Designing a nanobody against a DUF559 domain-containing protein

The target is a DUF559 domain-containing protein from Acidipropionibacterium virtanenii.

Target sequence: MMRAHLAALGCPLPVLQFVLRDPDGRFVSRNDFGWPDWKVVAEYDGMGKYTTLLKPGETAADAIAREKAREADIRAQGYEFTRFMAQDLRKPEKAAARLMKLLRANGYRG

Starting nanobody, numbered sequentially: QVQLVESGGGSVQAGGSLRLSCAASGQTSGLINAGWFRQAPGKEREGVAALKVFSGSTYYADSVKGRFTVSLDNAKNTVYLQMNSLKPEDTALYYCAAVFLLALPGGGFLLAQYWGQGTQVTVSA

This is the structural model for those sequences.
């Protein structure tokens, strides 16, 4: 049974598992969703709200530092970064509006 | 519609192993994320393990790291949780969750999260 959903009406389809590269072609990040025409990337992080999920061999402090560094690298490429959390599935209009604001700020006209 | 069905729960002595399965059926295209949650009596539900489908990246709660392994068989649309070195503290109702992205007619997309009904795991001392 579907328990929660987010509908981003009027939002263009993302590229799934979008790979962001720097101008030299070097790997910067892979994100759940990308809108390269408007330099926006996003993650779905609904599982993280209820617990801290860690990569093997990583402490909680390591995970925080890794995510901060990753986000900084994304922003260094001129991209906006946003997250969808479990609460966004319960308040989908606000989450969709937040995404659309980022896209429109970068030239999306839809 | 997507339906998630868990199986593989049961009772086991501490130190034992169990393998949980979560079979997805229905409209299963667009799966982006899957994982396992658990809830012990009197406690809040917590995430146990998660997998990002396209990258293959796996993530674990600190309390299960090194003991549990999450995996996906794409051909069978089935997510697994291998649980080794089980402890009484692992006793809980285990839920599968999966997230799908679907394109909407006329533009936009739907991000939908589905849950199974849960399978009980009981670990005796």
């Amino acid at each position: 049974m579907m328990r929660a959903h987010l509908a981003a009406l009027g939002c263009p389809l993302p590229v799934l598992q979008f790979v962001l590269r720097d101008p030299d072609g070097r790997f910067v990040s892979r994100n759940d969703f990308g809108w390269p025409d408007w330099k926006v990337v996003a993650e779905y992080d609904g599982m993280g709200k209820y617990t801290t999920l860690l990569k093997p061999g990583e402490t909680a402090a390591d995970a925080i530092a890794r995510e901060k560094a990753r986000e900084a690298d994304i922003r260094a490429q001129g991209y906006e970064f946003t997250r969808f959390m479990a609460q966004d599935l319960r308040k989908p209009e606000k989450a969709a509006a937040r995404l659309m604001k980022l896209l429109r700020a970068n030239g999306y006209r839809g | 519609q997507v339906q998630l069905v868990e199986s593989g729960g049961g009772s086991v002595q501490a130190g034992g192993s169990l393998r949980l399965s979560c079979a997805a059926s229905g409209q299963t295209s667009g799966l982006i994320n899957a994982g396992w949650f658990r809830q012990a009596p009197g406690k809040e539900r917590e995430g146990v393990a998660a997998l990002k489908v396209f990258s293959g990246s796996t993530y674990y709660a600190d309390s299960v790291k090194g003991r549990f392994t999450v995996s996906l068989d794409n051909a069978k649309n089935t997510v697994y949780l291998q649980m080794n070195s089980l402890k009484p503290e692992d006793t809980a109702l285990y839920y599968c969750a999966a997230v799908f992205l679907l394109a909407l007619p006329g533009g936009g997309f739907l991000l939908a999260q589905y849950w199974g009904q849960g399978t009980q795991v009981t670990v005796s001392a």

Every structure here, and every gain, loss or tie in binding, is computed rather than measured.

Candidate 1. Binder A97, in CDR3, only grazes target M47. If A97K is made, is the modelled binder stronger or weaker? Prediction: Weaker. No reliable pose emerges, perhaps because a long, charged lysine cannot fit where alanine sits. The starting design remains the reference.

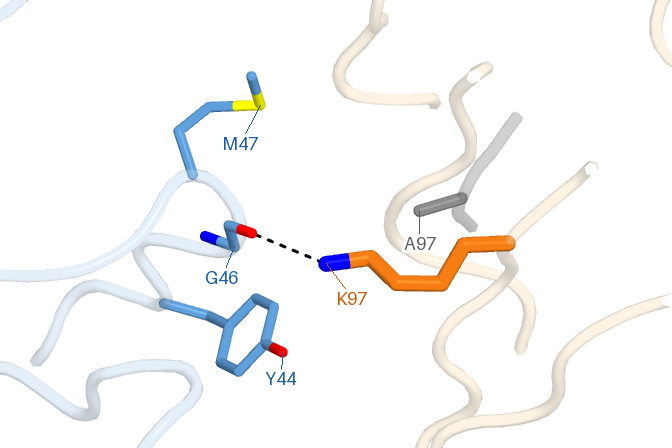
A97K near target Y44, G46 and M47, with the old side chain gray, the new one orange and target residues blue. These views use one predicted model apiece and draw its polar contacts as dashes; a bond that most other predictions lack is treated as absent in the text.

Candidate 2. Binder G35 (CDR1) brushes target M47, and binder S55 (CDR2) brushes target Q17 and R30. Do G35M and S55Q give better predicted affinity than the reference? Prediction: Yes, better affinity. M35 packs against target G46 and M47, while Q55 leans on target R30 and hydrogen-bonds to D32 and E43. Both longer side chains seem to bridge gaps, though their contributions cannot be separated. This becomes the reference.

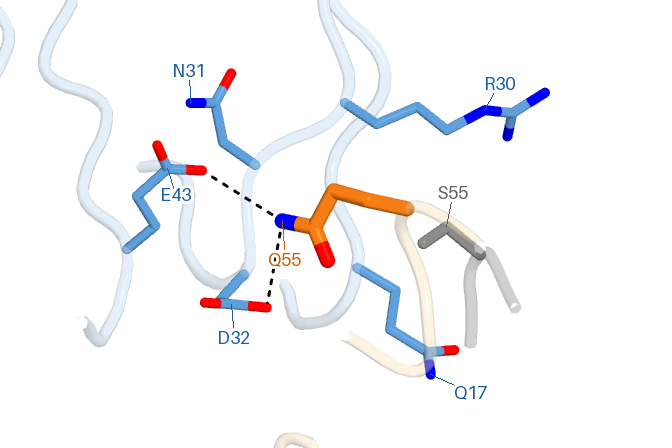
S55Q with target Q17, R30, D32 and E43.

Candidate 3. In CDR3, L101 rests on target L16 and F33, P105 has no lasting contact, and Q113 hydrogen-bonds to target Y44 and touches L89. Are L101F, P105G and Q113E bad news for modelled binding? Prediction: No, good news: binding rises. F101 adds target P14. E113 trades the Y44 bond for a salt bridge to target R90 and backbone hydrogen bonds with R3 and A4, while G105 stays out of contact. Binder W115 also pairs its backbone with target M1, so closer pairing along that strand may help. All three substitutions enter the reference.

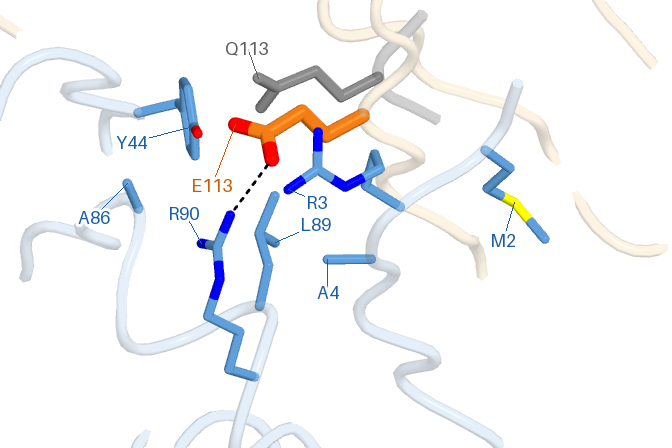
Q113E with target R3, A4, Y44, L89 and R90.

Candidate 4. Binder G108, in CDR3, shares a backbone hydrogen bond with target C11. Can the G108W variant out-bind the reference in the model? Prediction: No, it falls short. Tryptophan merely skims target C11 and L13. The backbone bond disappears, as does the one between binder F109 and target A8, suggesting that this loop depends on glycine's small size or flexibility.

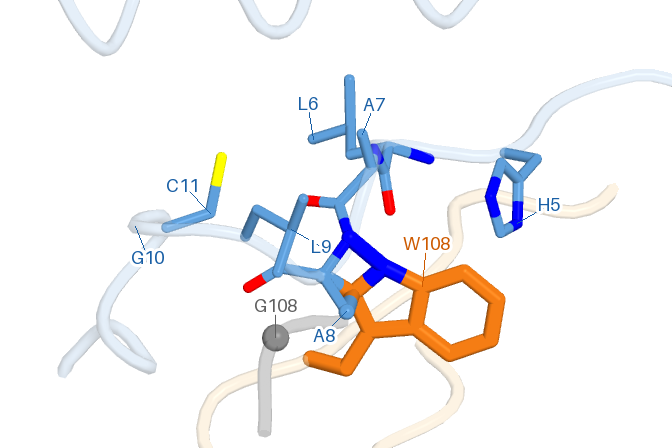
G108W beside target A8, G10 and C11.

Candidate 5. Binder F101 lies against target P14, L16 and F33. If F101L restores the original leucine, is the predicted binder stronger or weaker? Prediction: Weaker. Leucine reaches the same residues, but an aromatic ring probably covers this hydrophobic patch more fully. This isolates F101 as a useful part of candidate 3.

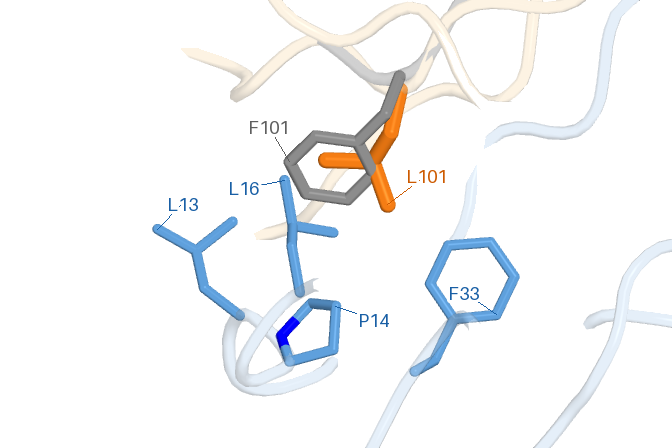
F101L with target P14, L16 and F33.

Candidate 6. Binder G108 still holds its backbone bond to target C11 in the reference. Does G108P give better computed affinity? Prediction: No, poorer affinity. Proline loses that bond and only brushes target A7, while binder A103 leaves target L13. Like tryptophan, proline probably cannot adopt the loop shape glycine allows.

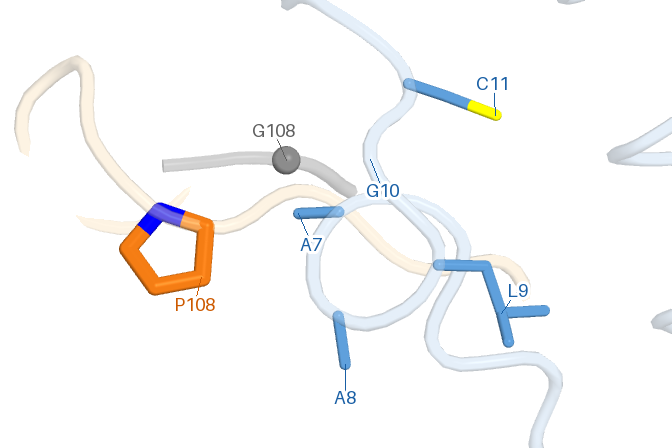
G108P beside target A7, A8 and C11.

Candidate 7. Binder G30 (CDR1) has no persistent contact, Q55 hydrogen-bonds to target D32, and F101 covers target P14, L16 and F33. Are G30D, Q55S and F101L bad news for predicted binding? Prediction: Yes, binding suffers badly. D30 meets target L16, L101 loses it, and S55 gives up the hydrogen bond. F101L alone costs less, so the shorter serine or the charge beside a leucine likely adds to the damage.

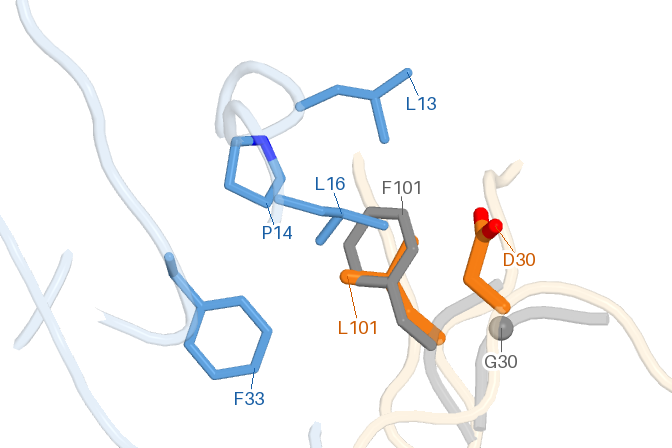
F101L and G30D with target P14, L16 and F33.

Candidate 8. In CDR3, L104 grazes target L9, while L111 packs against target F33 and pairs its backbone with L6. Can the L104F and L111I variant out-bind the modelled reference? Prediction: No, it falls short. F104 finds no stable partner. I111 keeps its contacts and adds packing against target L6, but binder E113 loses target L89. Isoleucine's branching may shift the strand, though either substitution could be responsible.

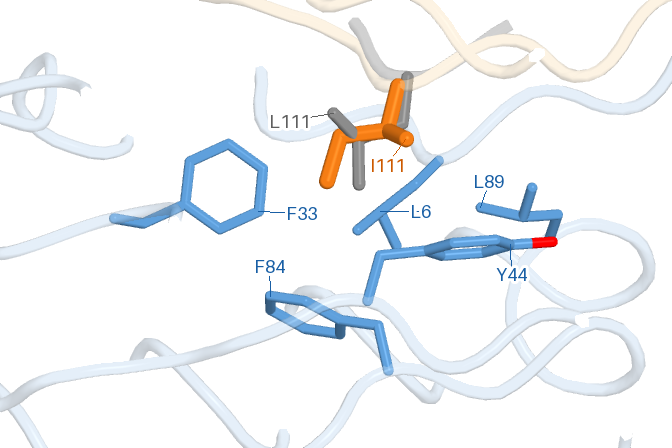
L111I with target L6, F33 and L89.

Candidate 9. In CDR3, A112 lightly touches target M2, A4 and H5. Binder E113 pairs with the backbone of target R3 and A4, touches L89 and forms a salt bridge with R90. With A112S and E113M, is the predicted binder stronger or weaker? Prediction: Weaker. S112 slips off target M2, and uncharged M113 loses the salt bridge and the R3 bond. Looser attachment along the strand is a plausible cause.

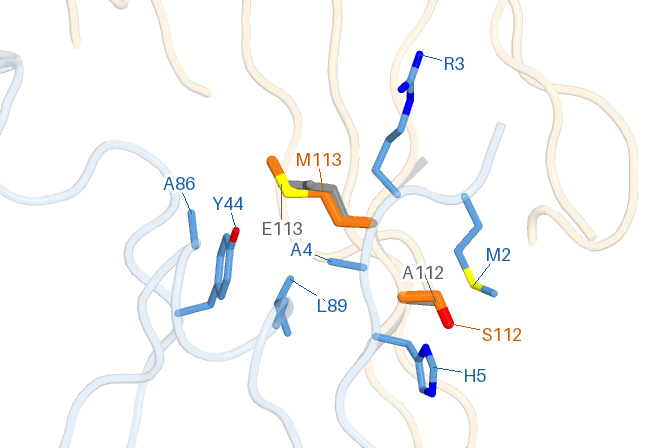
E113M and A112S with target M2, R3, A4, H5 and L89.

Candidate 10. Binder F101 sits on target P14, L16 and F33, and binder Y114 (CDR3) on target M1 and M2. Do F101Y and Y114W give better predicted affinity? Prediction: No, about equal affinity. Both keep the same partners, so these sites appear to tolerate one aromatic in place of another. The reference is unchanged.

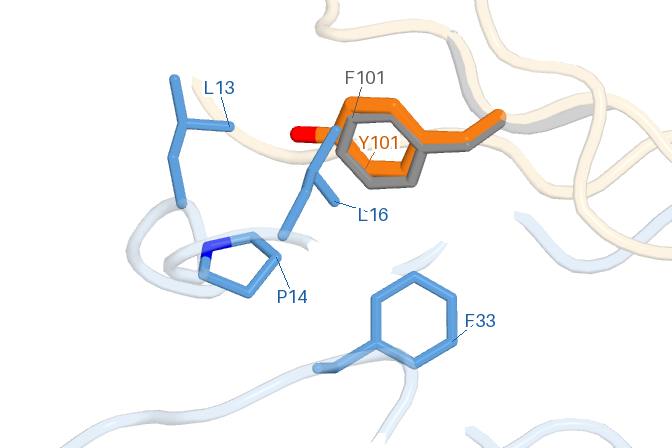
F101Y with target P14, L16 and F33.

Candidate 11. In CDR2, K52 forms a salt bridge with target E43, and Y59 lies along target L53, L54 and K55. Are K52H and Y59W bad news for computed binding? Prediction: No, it's neutral news. H52 hydrogen-bonds to target D32 and the Y44 backbone, while W59 moves to target M47 and T51. The new contacts seem to offset the lost ones, and neither substitution is kept.

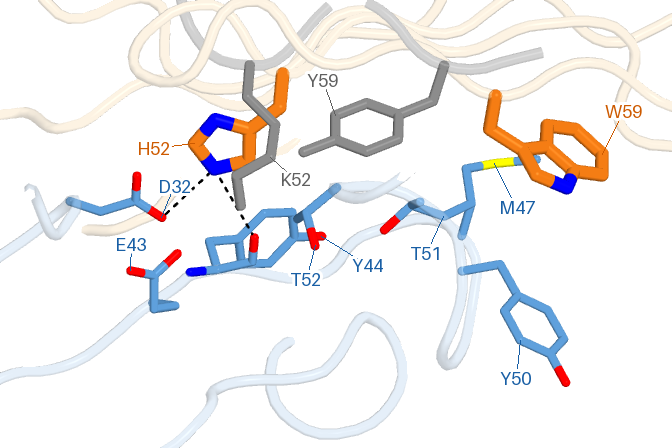
Y59W and K52H with target D32, E43, Y44, M47 and T51.

Candidate 12. Binder L102, in CDR3, makes no consistent contact with the target. Can the L102F variant out-bind the reference in the model? Prediction: Yes, it can. Phenylalanine makes none either, so contacts do not explain the gain, although it might steady the loop from within. L102F joins the reference.

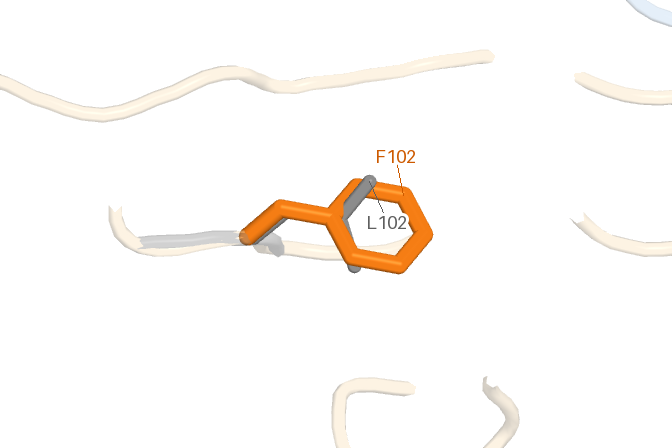
L102F, with no target residue close enough to draw.

Candidate 13. Binder A103 (CDR3) touches target L13, while binder L111 packs against target F33 and F84 and pairs with the L6 backbone. With A103E and L111F, is the modelled binder stronger or weaker? Prediction: Weaker. E103 stays on target L13, and F111 adds packing against target L6 and Y44. Despite the extra contacts, the ring may crowd its site, or the charge may suit a leucine neighbor poorly.

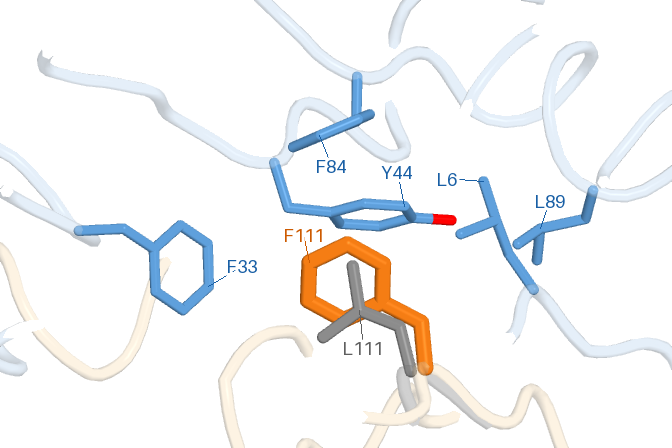
L111F with target L6, F33, Y44 and F84.

Candidate 14. Binder F54, in CDR2, packs against target L16, Q17 and D32, and its backbone hydrogen-bonds to Q17. Does F54Y give better predicted affinity? Prediction: No, poorer affinity. Tyrosine keeps only the Q17 packing, and binder I32 and N33 lose target Y44. The added hydroxyl may keep the ring from seating as phenylalanine does.

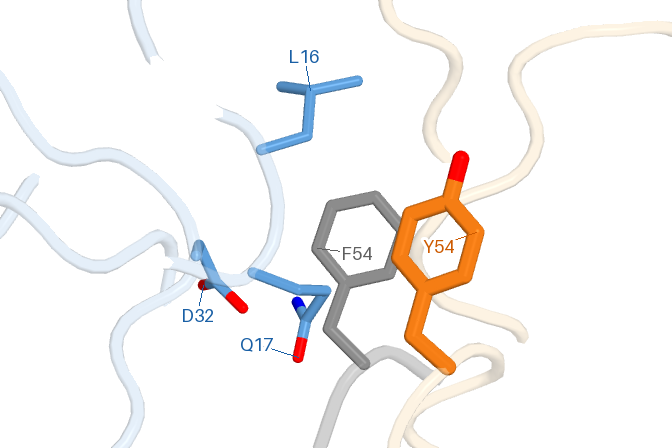
F54Y with target L16, Q17 and D32.

Candidate 15. Binder L111 and E113 pair with the backbone of target L6, R3 and A4, and their contacts include target F33, F84 and L89. Are L111H and E113Y bad news for modelled binding? Prediction: Yes, binding suffers severely. The model finds no convincing pose. A polar histidine among hydrophobic residues, a bulky tyrosine replacing glutamate, or both could disrupt the pairing.

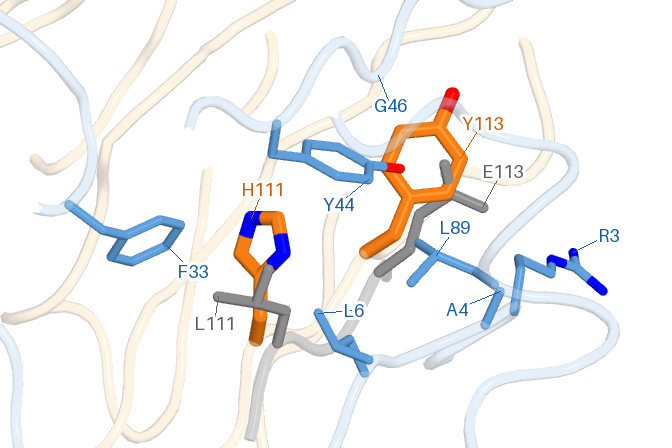
E113Y and L111H with target R3, A4, L6, F33 and L89.

Candidate 16. In the reference, binder F54 spans target L16, Q17 and D32. Can the F54I variant out-bind it in the model? Prediction: No, it falls short. Isoleucine touches target Q17, R30 and D32 but, like tyrosine, loses L16 and the backbone bond to Q17. The site seems to need phenylalanine's particular shape.

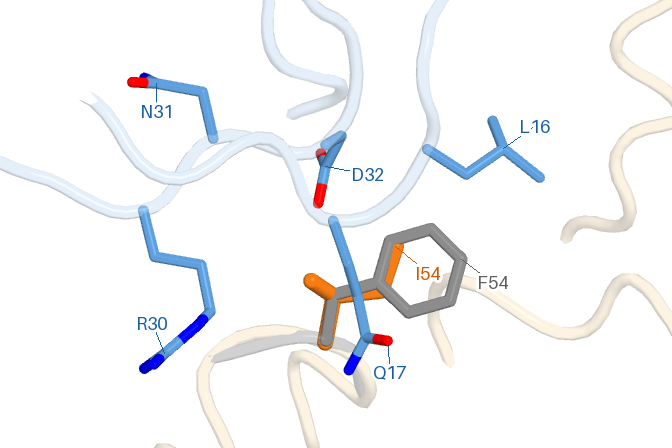
F54I with target L16, Q17, R30 and D32.

Candidate 17. Binder N33 (CDR1) rests against target Y44, and binder G108 bonds to the target C11 backbone. With N33S and G108Y, is the predicted binder stronger or weaker? Prediction: Much weaker. S33 loses its contact, and Y108 touches target G10 without the C11 bond. That echoes the other glycine replacements, although the shorter serine may share the blame.

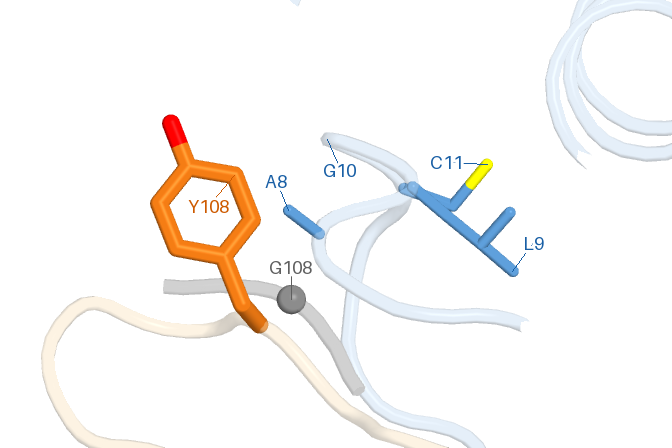
G108Y beside target A8, G10 and C11.

The best design is candidate 12, carrying G35M, S55Q, L101F, L102F, P105G and Q113E. It is predicted to bind far better than the start, with moderate confidence in the modelled interface.

Final sequence: QVQLVESGGGSVQAGGSLRLSCAASGQTSGLINAMWFRQAPGKEREGVAALKVFQGSTYYADSVKGRFTVSLDNAKNTVYLQMNSLKPEDTALYYCAAVFFFALGGGGFLLAEYWGQGTQVTVSA

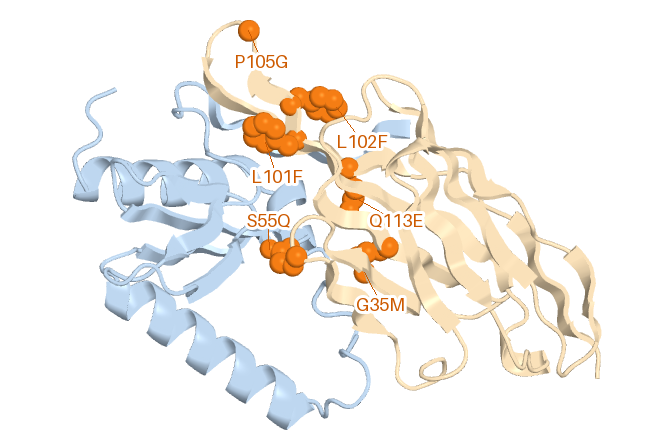
The final complex, with the target pale blue, the binder pale orange and side chains that differ from the start as orange spheres.

The predictions favor a binder whose CDR3 pairs backbone to backbone along target M1 to C11, through binder G108, F109, L111, E113 and W115. They favor glycine at 108, leucine at 111 against target F33 and F84, and glutamate at 113, though its salt bridge is absent from the final model. Binder 101 prefers an aromatic ring over target P14, L16 and F33, and phenylalanine helps at 102 for reasons the contacts leave open.

Outside CDR3, the models favor phenylalanine at binder 54 against target L16 and Q17. Introduced as a pair, methionine at 35 supplies packing against target M47, and glutamine at 55 supplies hydrogen bonds to target D32 and E43.

The predictions argue against lysine at binder 97, bulk or proline at 108, leucine at 101, and tyrosine or isoleucine at 54. Replacing L111 or E113 also looks risky, although every such setback involves a second substitution.